# Side-chain swaps in a minibinder against a cupin protein

The target is a cupin type-2 domain-containing protein from Pseudomonadota, or possibly one domain of it: MRQRASMPAVALMAAVAFNACAADTSSAQSMTIVRNGEQASVIGAPTNFVGNVRIDPLFAARTPSKVSAGYVTFQPGARSMWHTHPLGQMLVVTTGTGWVQQEGADKQVIKPGDVIWTPPGVKHWHGATSTTGVTHMAIQEALDGKNVEWLEPVTEAQYGASL

The starting design was a 78-residue minibinder: SDVDDEIEAAVSYLNMFGFSLDLDEDASPNGGFSPRTRRALRRLRRRLRRARRAPDPEEEINAAVDDFLEEYNAEQRQ

The two are predicted to dock like this:
């Protein structure tokens, strides 16, 4: 028997969902807090990541904002597919050592405290090195409901290319 | 609408985990998901398309996303 209590829906609903607005146009909103540990980790989809990737969500977009964020943890050897973001992506490295690469450029090392801006439409990937894990925050903005376009896998030859 | 915005937020939230959802697409799950995950994705799309008709659309959207991610995670742990 295992049991990890999860009370996400009740807490979220109490903080957000109960603005009972009888008027046609009015809404009342309050500050909310999502406590550390309330959101379950998600295993990165194998169609869009190679290797073992864990995602710890931080927040979804909240109208009128279109920004979402999560922490992404890559085990050694793991990486994203090649991809683009319609409004770009900001990464902030928090722990470990990783790699990033934009199409047409050399792979680069990233370390804690580094901030990586990938402009809209730039094809790139990011992940761990072959021997180290990495965690970074990923922050992106949606355009018309889409914040990413996933492309082809990063091959072993591409991943292993010299810096 | 507010419900459409919430659905759009849910779709973009799922992008973070590697899921690209097109609510207008009936077919299509190219790309190597298991049959179980593909069925779960179809159920999720259906629930999101129908959410504005639910008694509480926000609750239905949140439940649809949570149910999908729970099922997906459970399969990945096999």
């Amino acid at each position: 028997m295992r049991q990890r209590a999860s009370m996400p829906a009740v807490a979220l609903m109490a903080a957000v969902a109960f603005n009972a607005c009888a008027a046609d146009t009015s809404s009342a909103q309050s500050m909310t807090i999502v406590r550390n540990g309330e959101q379950a980790s998600v295993i990165g989809a194998p169609t869009n990541f190679v290797g073992n990737v864990r995602i710890d969500p931080l927040f979804a977009a909240r109208t009128p904002s279109k920004v979402s964020a999560g922490y992404v943890t890559f085990q050694p050897g793991a990486r994203s597919m090649w991809h683009t973001h319609p409004l770009g992506q900001m990464l902030v490295v928090t722990t470990g050592t990783g790699w990033v690469q934009q199409e047409g450029a050399d792979k680069q090392v990233i370390k804690p405290g580094d901030v990586i801006w990938t402009p809209p439409g730039v094809k790139h990937w990011h992940g761990a090195t072959s021997t180290t894990g990495v965690t970074h925050m990923a922050i992106q903005e949606a355009l018309d409901g889409k914040n990413v376009e996933w492309l082809e896998p990063v091959t072993e030859a591409q991943y292993g290319a010299s810096l | 609408s507010d419900v459409d915005d919430e659905i759009e937020a849910a779709v973009s939230y799922l992008n973070m985990f590697g899921f690209s959802l097109d609510l207008d697409e009936d077919a299509s799950p190219n790309g190597g998901f298991s049959p179980r995950t593909r069925r779960a994705l179809r159920r999720l799309r259906r629930r999101l398309r129908r959410a504005r008709r639910a008694p509480d659309p926000e609750e239905e959207i949140n439940a649809a996303v949570d149910d999908f991610l729970e099922e997906y995670n459970a399969e990945q742990r096999q």

The site combined the target's strand residues Ile55, Pro57 and Ala69 with loops around residues 41–48, 60–66 and 145–148. The binder faced it with its first helix, the following loop and its third helix. All structures and binding effects here were predicted by computation, and none was measured. Each variant was built on the working design, the best one so far, and compared with it.

## Asp5 to Ile, Glu8 to Asp, Phe19 to Leu, Tyr72 to Glu

The predicted effect was strongly negative. Tyr72, in the third helix, had packed on target Val42, Ile43 and Ala45 and hydrogen-bonded to that loop's backbone, whereas glutamate only grazed target Ala40. Asp8 lacked the old salt bridge to target Lys66, and the binder adopted a different pose. Losing the tyrosine was a plausible cause.

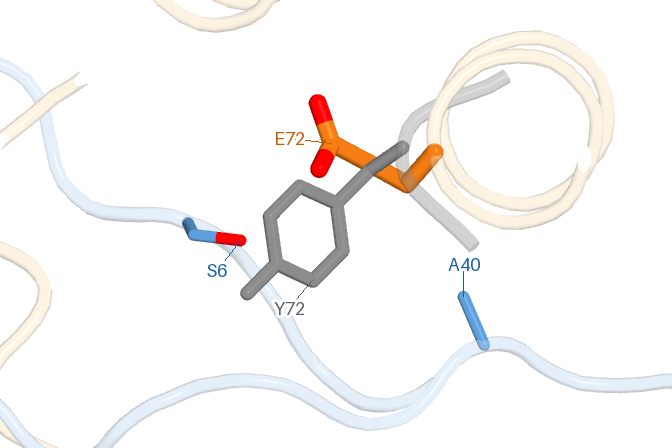
Tyr72 to Glu near target Ser6 and Ala40, with the old binder laid onto the new pose, the old side chain gray, the new one orange and target residues blue. Dashes in these pictures mark polar contacts in a single prediction; only those that persist from model to model count as bonds in the text.

## Glu8 to Arg, Met16 to Leu

This first-helix pair had a large negative predicted effect. Arg8 put a positive charge where glutamate had paired with target Lys66, and found no lasting contact. Branched Leu16 touched target Ser68 instead of Ile55 and Ala69, and binder Asn15 lost its hold on target Asn147.

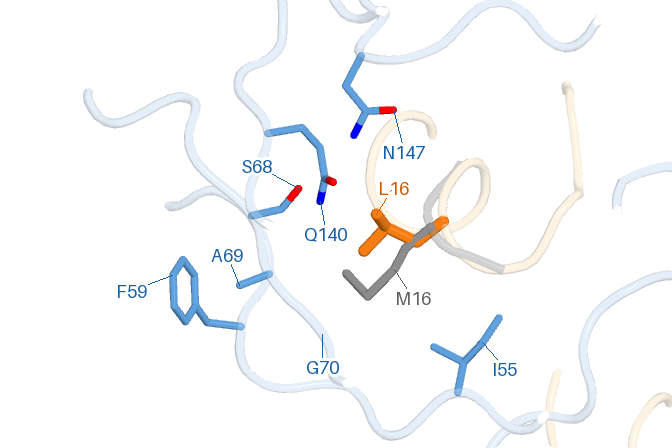
Met16 to Leu, with target Ile55, Ser68, Ala69 and Asn147.

## Asn15 to Glu, Phe33 to Leu

The predicted effect was positive, and both swaps entered the working design. Glu15 kept asparagine's hydrogen bond to the backbone of target Asn147 and added a salt bridge to target Lys146. In the binder's loop, Leu33 packed on target Pro46 rather than Ala45 and Thr47 as the pose shifted. The charge pair may explain the gain, though neither swap was tested alone.

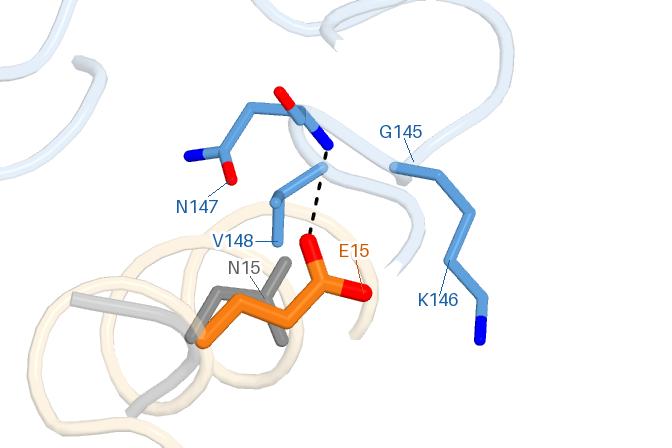
Asn15 to Glu, with target Lys146, Asn147 and Val148.

## Ala9 to Tyr, Met16 to Tyr

Together these gave a sharply negative predicted effect. Tyr9 reached beyond target Ala61 to Thr63 and Lys66, while Tyr16 left target Ile55 and Ala69 for Gln140 and Trp150. The rings may have displaced the first helix, since binder Ser12 and Glu15 lost their hydrogen bonds to target Asn147.

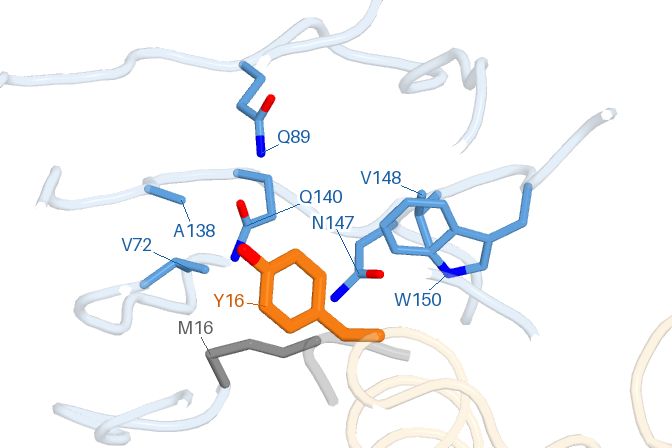
Met16 to Tyr, with target Gln140, Asn147 and Trp150.

## Phe17 to Ile, Gln76 to Asn

Here the predicted effect was heavily negative. Phe17 had lain against target Val42, Ile55 and Pro57, with a backbone hydrogen bond to target Ala45. Isoleucine lost the proline contact and that bond, suggesting that this nonpolar patch suited a broad ring. Asn76 still packed on target Ile43.

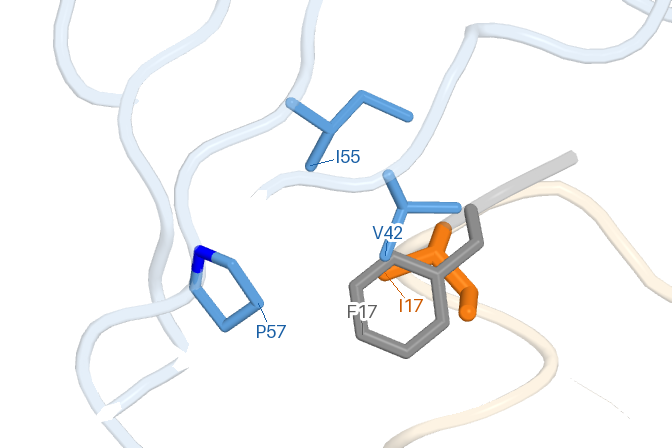
Phe17 to Ile, with target Val42, Ile55 and Pro57.

## Tyr13 to Phe, Asp22 to Leu, Leu69 to Ala, Gln76 to Ile

The set was strongly negative in its predicted effect. Ala69 was too short to preserve leucine's packing on target Val42. Phe13 touched more of the target than tyrosine had, but the pose moved and binder Met16 lost target Ile55 and Ala69. Position 22 stayed off the interface, and Ile76 remained on target Ile43.

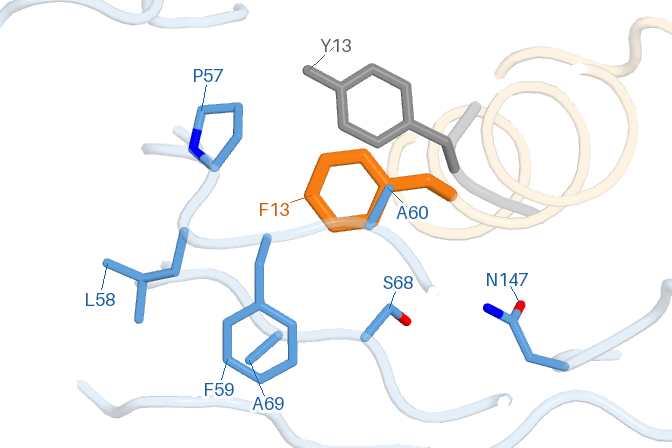
Tyr13 to Phe, with target Pro57, Phe59, Ala60 and Ser68.

## Val11 to Asp, Glu58 to Phe, Val65 to Tyr, Gln76 to Phe

A large negative effect was predicted. Phe76 added target Pro46 to its Ile43 contact and Tyr65 reached target Phe18, while Asp11 and Phe58 made no stable contact. In the shifted pose, binder Glu15 lost target Asn147 and Val148. The contacts did not single out a responsible swap.

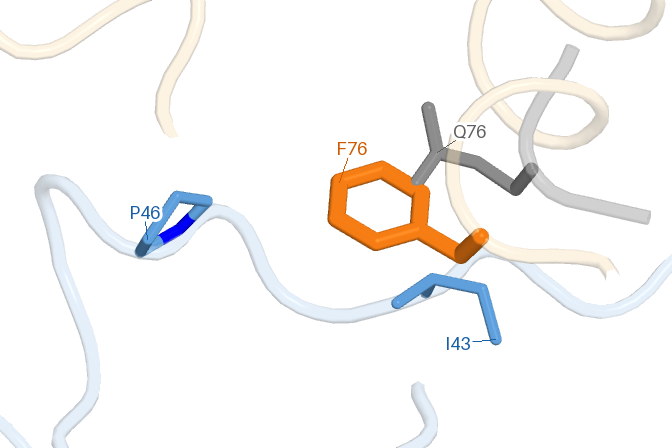
Gln76 to Phe, with target Ile43 and Pro46.

## Phe17 to Tyr, Asp22 to Leu, Leu33 to Ala, Ile61 to Leu

The predicted effect was decidedly negative. Tyr17 kept target Ile55 but lost Val42, Pro57 and the backbone bond to Ala45, perhaps because its hydroxyl fitted the nonpolar patch poorly. Ala33 gave up the packing on target Pro46. Positions 22 and 61 had no steady contact before or after.

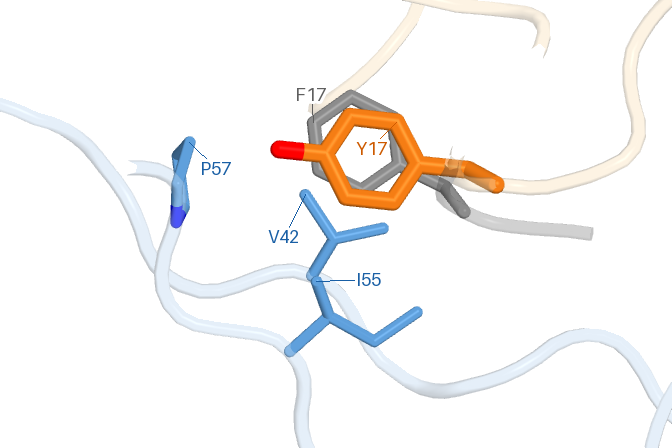
Phe17 to Tyr, with target Val42, Ile55 and Pro57.

## Tyr13 to Leu, Glu15 to Arg, Leu21 to Thr, Asn73 to His

These swaps produced a strongly negative predicted effect. Arg15 reversed the charge beside target Lys146, removing the salt bridge, and Leu13 kept target Ala60 but not Pro57. His73 traded a hydrogen bond to the backbone of target Ser41 for one to Ile43. Thr21 stayed clear of the target.

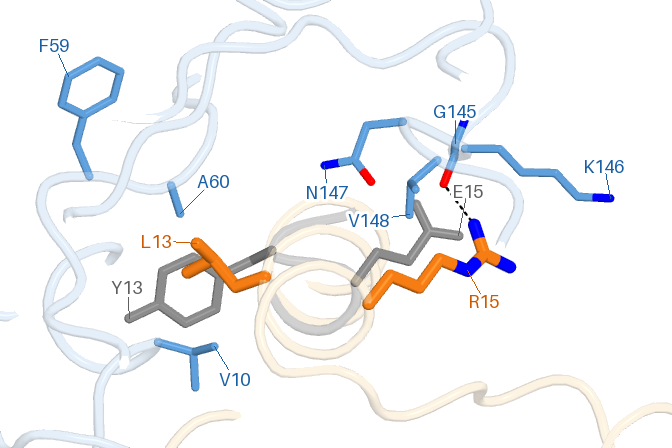
Glu15 to Arg and Tyr13 to Leu, with target Ala60, Gly145 and Lys146.

## Glu8 to Asp, Asn30 to His, Leu33 to Val, Gln76 to Met

The predicted effect was positive, and this variant became the working design. Each position kept its target partner: Asp8 on Gly145, Val33 on Pro46, Met76 on Ile43 and His30 only brushing Thr47. Binder Tyr72 gained a hydrogen bond to the backbone of target Ala45, while binder Met16 lost target Ile55. Nonpolar methionine may suit Ile43 better than glutamine, but the contacts did not clearly explain the gain.

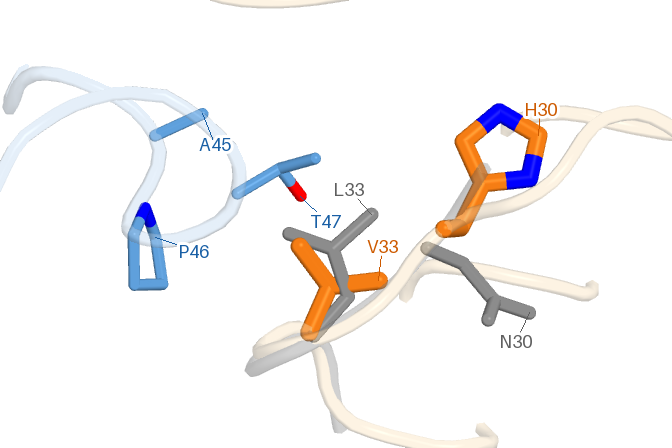
Leu33 to Val and Asn30 to His, with target Ala45, Pro46 and Thr47.

## Asp5 to Asn, Ser12 to Gly, Glu15 to Arg, Tyr72 to Asp

The predicted effect was severely negative, and no reliable pose emerged. The swaps removed the acids that had paired with target Lys66 and Lys146, along with the ring on target Val42 and Ile43. Glycine may also have loosened the first helix beside target Asn147.

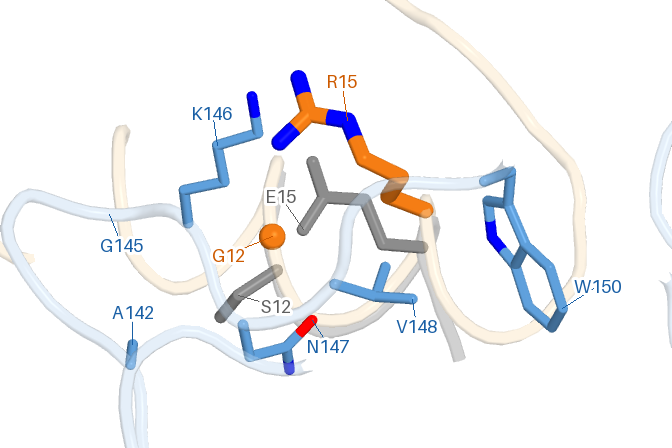
Glu15 to Arg and Ser12 to Gly, with target Lys146, Asn147 and Val148.

## Glu15 to His, Phe17 to Tyr, Gly31 to Lys, Leu69 to Met

This combination had a large negative predicted effect. His15 touched target Lys146 without a salt bridge, and Tyr17 again lost target Pro57 and the bond to Ala45. Lys31 lacked glycine's backbone hydrogen bond to target Thr47, while Met69 stayed on target Val42.

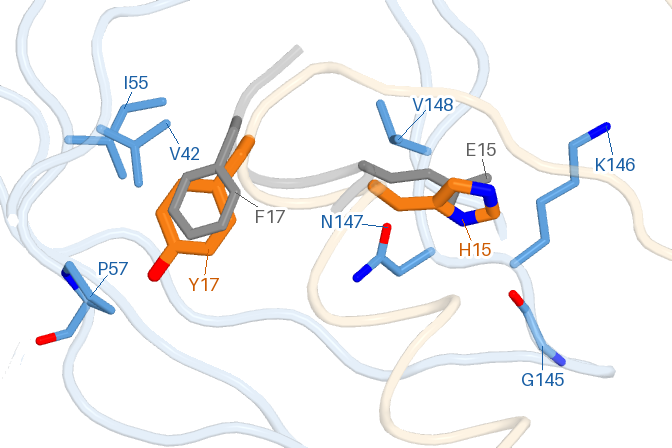
Phe17 to Tyr and Glu15 to His, with target Val42, Ile55, Pro57 and Lys146.

## Asp8 to Glu, Gly18 to Asp, Leu69 to Met, Tyr72 to Gln

The predicted effect was very negative, leaving the binder's placement uncertain. Gly18, just past the first helix, had hydrogen-bonded to target Asn48 through its backbone, possibly in a conformation that disfavors side chains. Glutamine also offered no ring to replace Tyr72 on target Val42 and Ile43.

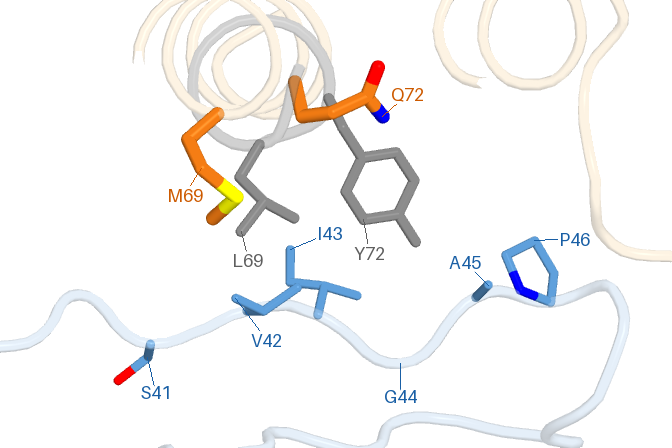
Tyr72 to Gln and Leu69 to Met, laid onto the earlier design's pose beside target residues Ser41 to Pro46.

## Asp5 to Tyr, Ser12 to Leu, Glu15 to Lys, Val33 to Pro

A strongly negative predicted effect followed. Tyr5 and Lys15 lost the salt bridges to target Lys66 and Lys146. Bulkier Leu12 met target Ala61 instead of Asn147, and Pro33 came off target Pro46. Binder His30 found new contacts in the shifted pose, apparently without compensating.

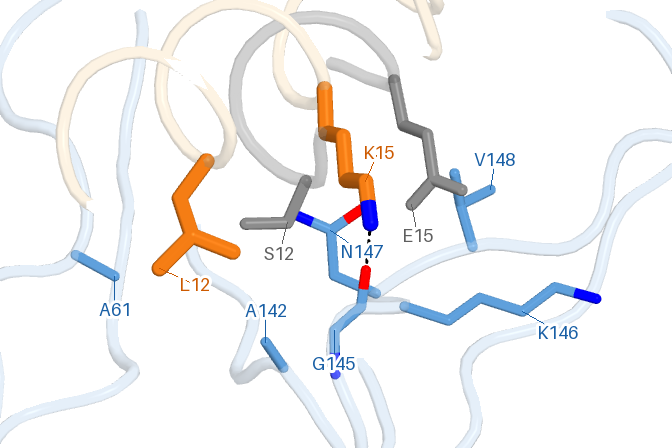
Glu15 to Lys and Ser12 to Leu, with target Ala61, Lys146 and Asn147.

## Tyr13 to His, Gly18 to Asn, Phe19 to Glu, Leu21 to Pro

The predicted effect was deeply negative, with no dependable pose. Polar residues replaced the rings that had packed on target Pro57, Ala60 and Ala45. Losing Gly18 and adding a proline may also have reshaped the binder's loop beside target Asn48.

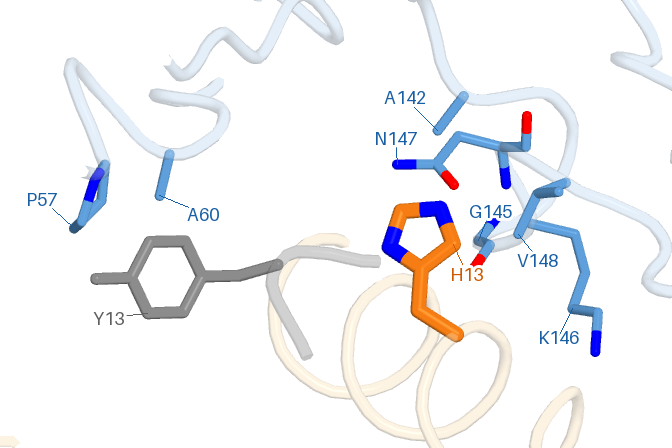
Tyr13 to His, laid onto the earlier design's pose beside target Pro57 and Ala60.

## Glu6 to Asp, Gly31 to Val

The predicted effect was neutral, and neither swap was kept. Position 6 had no lasting target contact either way. Val31 retained the hydrogen bond to target Thr47, which used the binder's backbone and evidently did not require glycine.

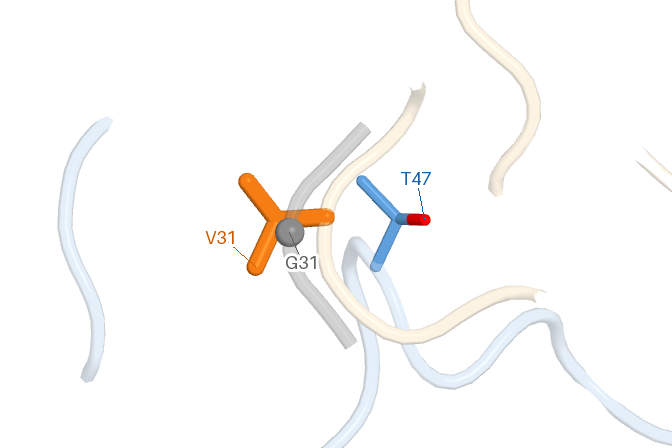
Gly31 to Val, with target Thr47.

## Leu21 to Ile, Asn62 to Glu

Predicted binding was essentially unchanged, so the working design stood. Ile21 only skimmed target Lys146, as leucine had, and Glu62, in the third helix, came just within reach of target Asn19. Both seemed too peripheral to matter.

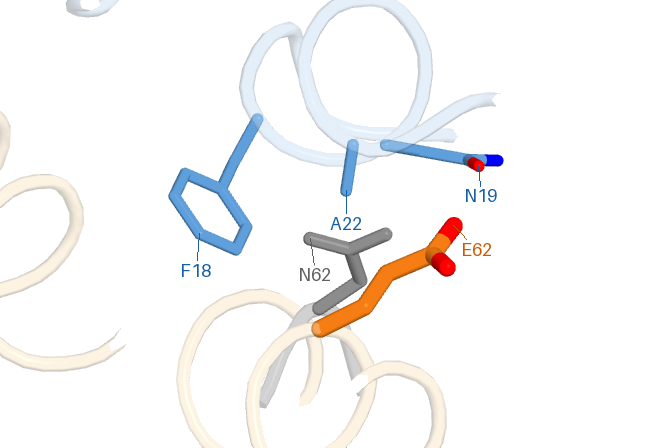
Asn62 to Glu, with target Phe18, Asn19 and Ala22.

## Gly18 to Ala, Phe19 to Trp, Ser20 to Lys, Leu69 to Val

The predicted effect was strongly negative, and no trustworthy pose was found. Gly18 and Ser20 had hydrogen-bonded to target Asn48, with Phe19 on target Ala45, so enlarging all three may have crowded the loop. Val69 also shortened the side chain facing target Val42.

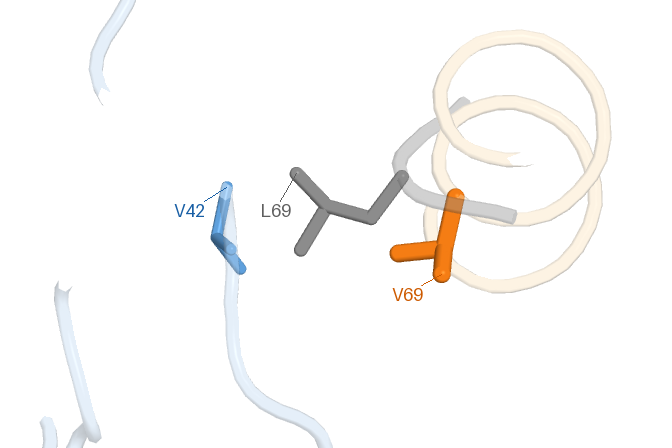
Leu69 to Val, laid onto the earlier design's pose beside target Val42.

## The resulting design

The best design overall carried Asp8, Glu15, His30, Val33 and Met76. It had a confidently modelled interface and was predicted to improve on the start.

Its sequence was: SDVDDEIDAAVSYLEMFGFSLDLDEDASPHGGVSPRTRRALRRLRRRLRRARRAPDPEEEINAAVDDFLEEYNAEMRQ

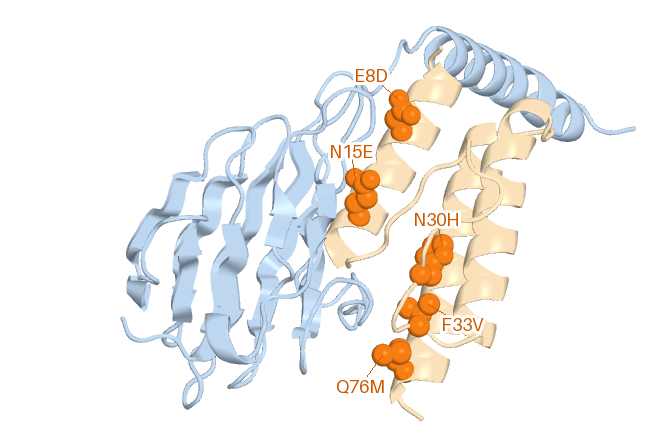
The final complex, with the target pale blue, the binder pale orange and side chains that differ from the start as orange spheres.

## What the predictions favor

Because swaps came in groups, these preferences are inferences. The predictions favored a nonpolar center: binder Phe17 on target Val42, Ile55 and Pro57, flanked by Tyr13 on target Pro57 and Ala60 and flexible Met16 on target Ala69. Along the target's 42–46 loop they favored Tyr72, which both packed and hydrogen-bonded, supported by Leu69, Met76 and an aliphatic residue at 33. Acids at binder positions 5 and 15 complemented target Lys66 and Lys146, while small Ser12, Gly18 and Ser20 bonded to target Asn147 and Asn48.

The predictions argued against a positive charge at binder position 15, added bulk at 9, 12 or 16, and replacing Phe17 or Tyr72. Every variant that altered Gly18 lacked a reliable pose. New contacts were a poor guide when the binder shifted and lost established ones.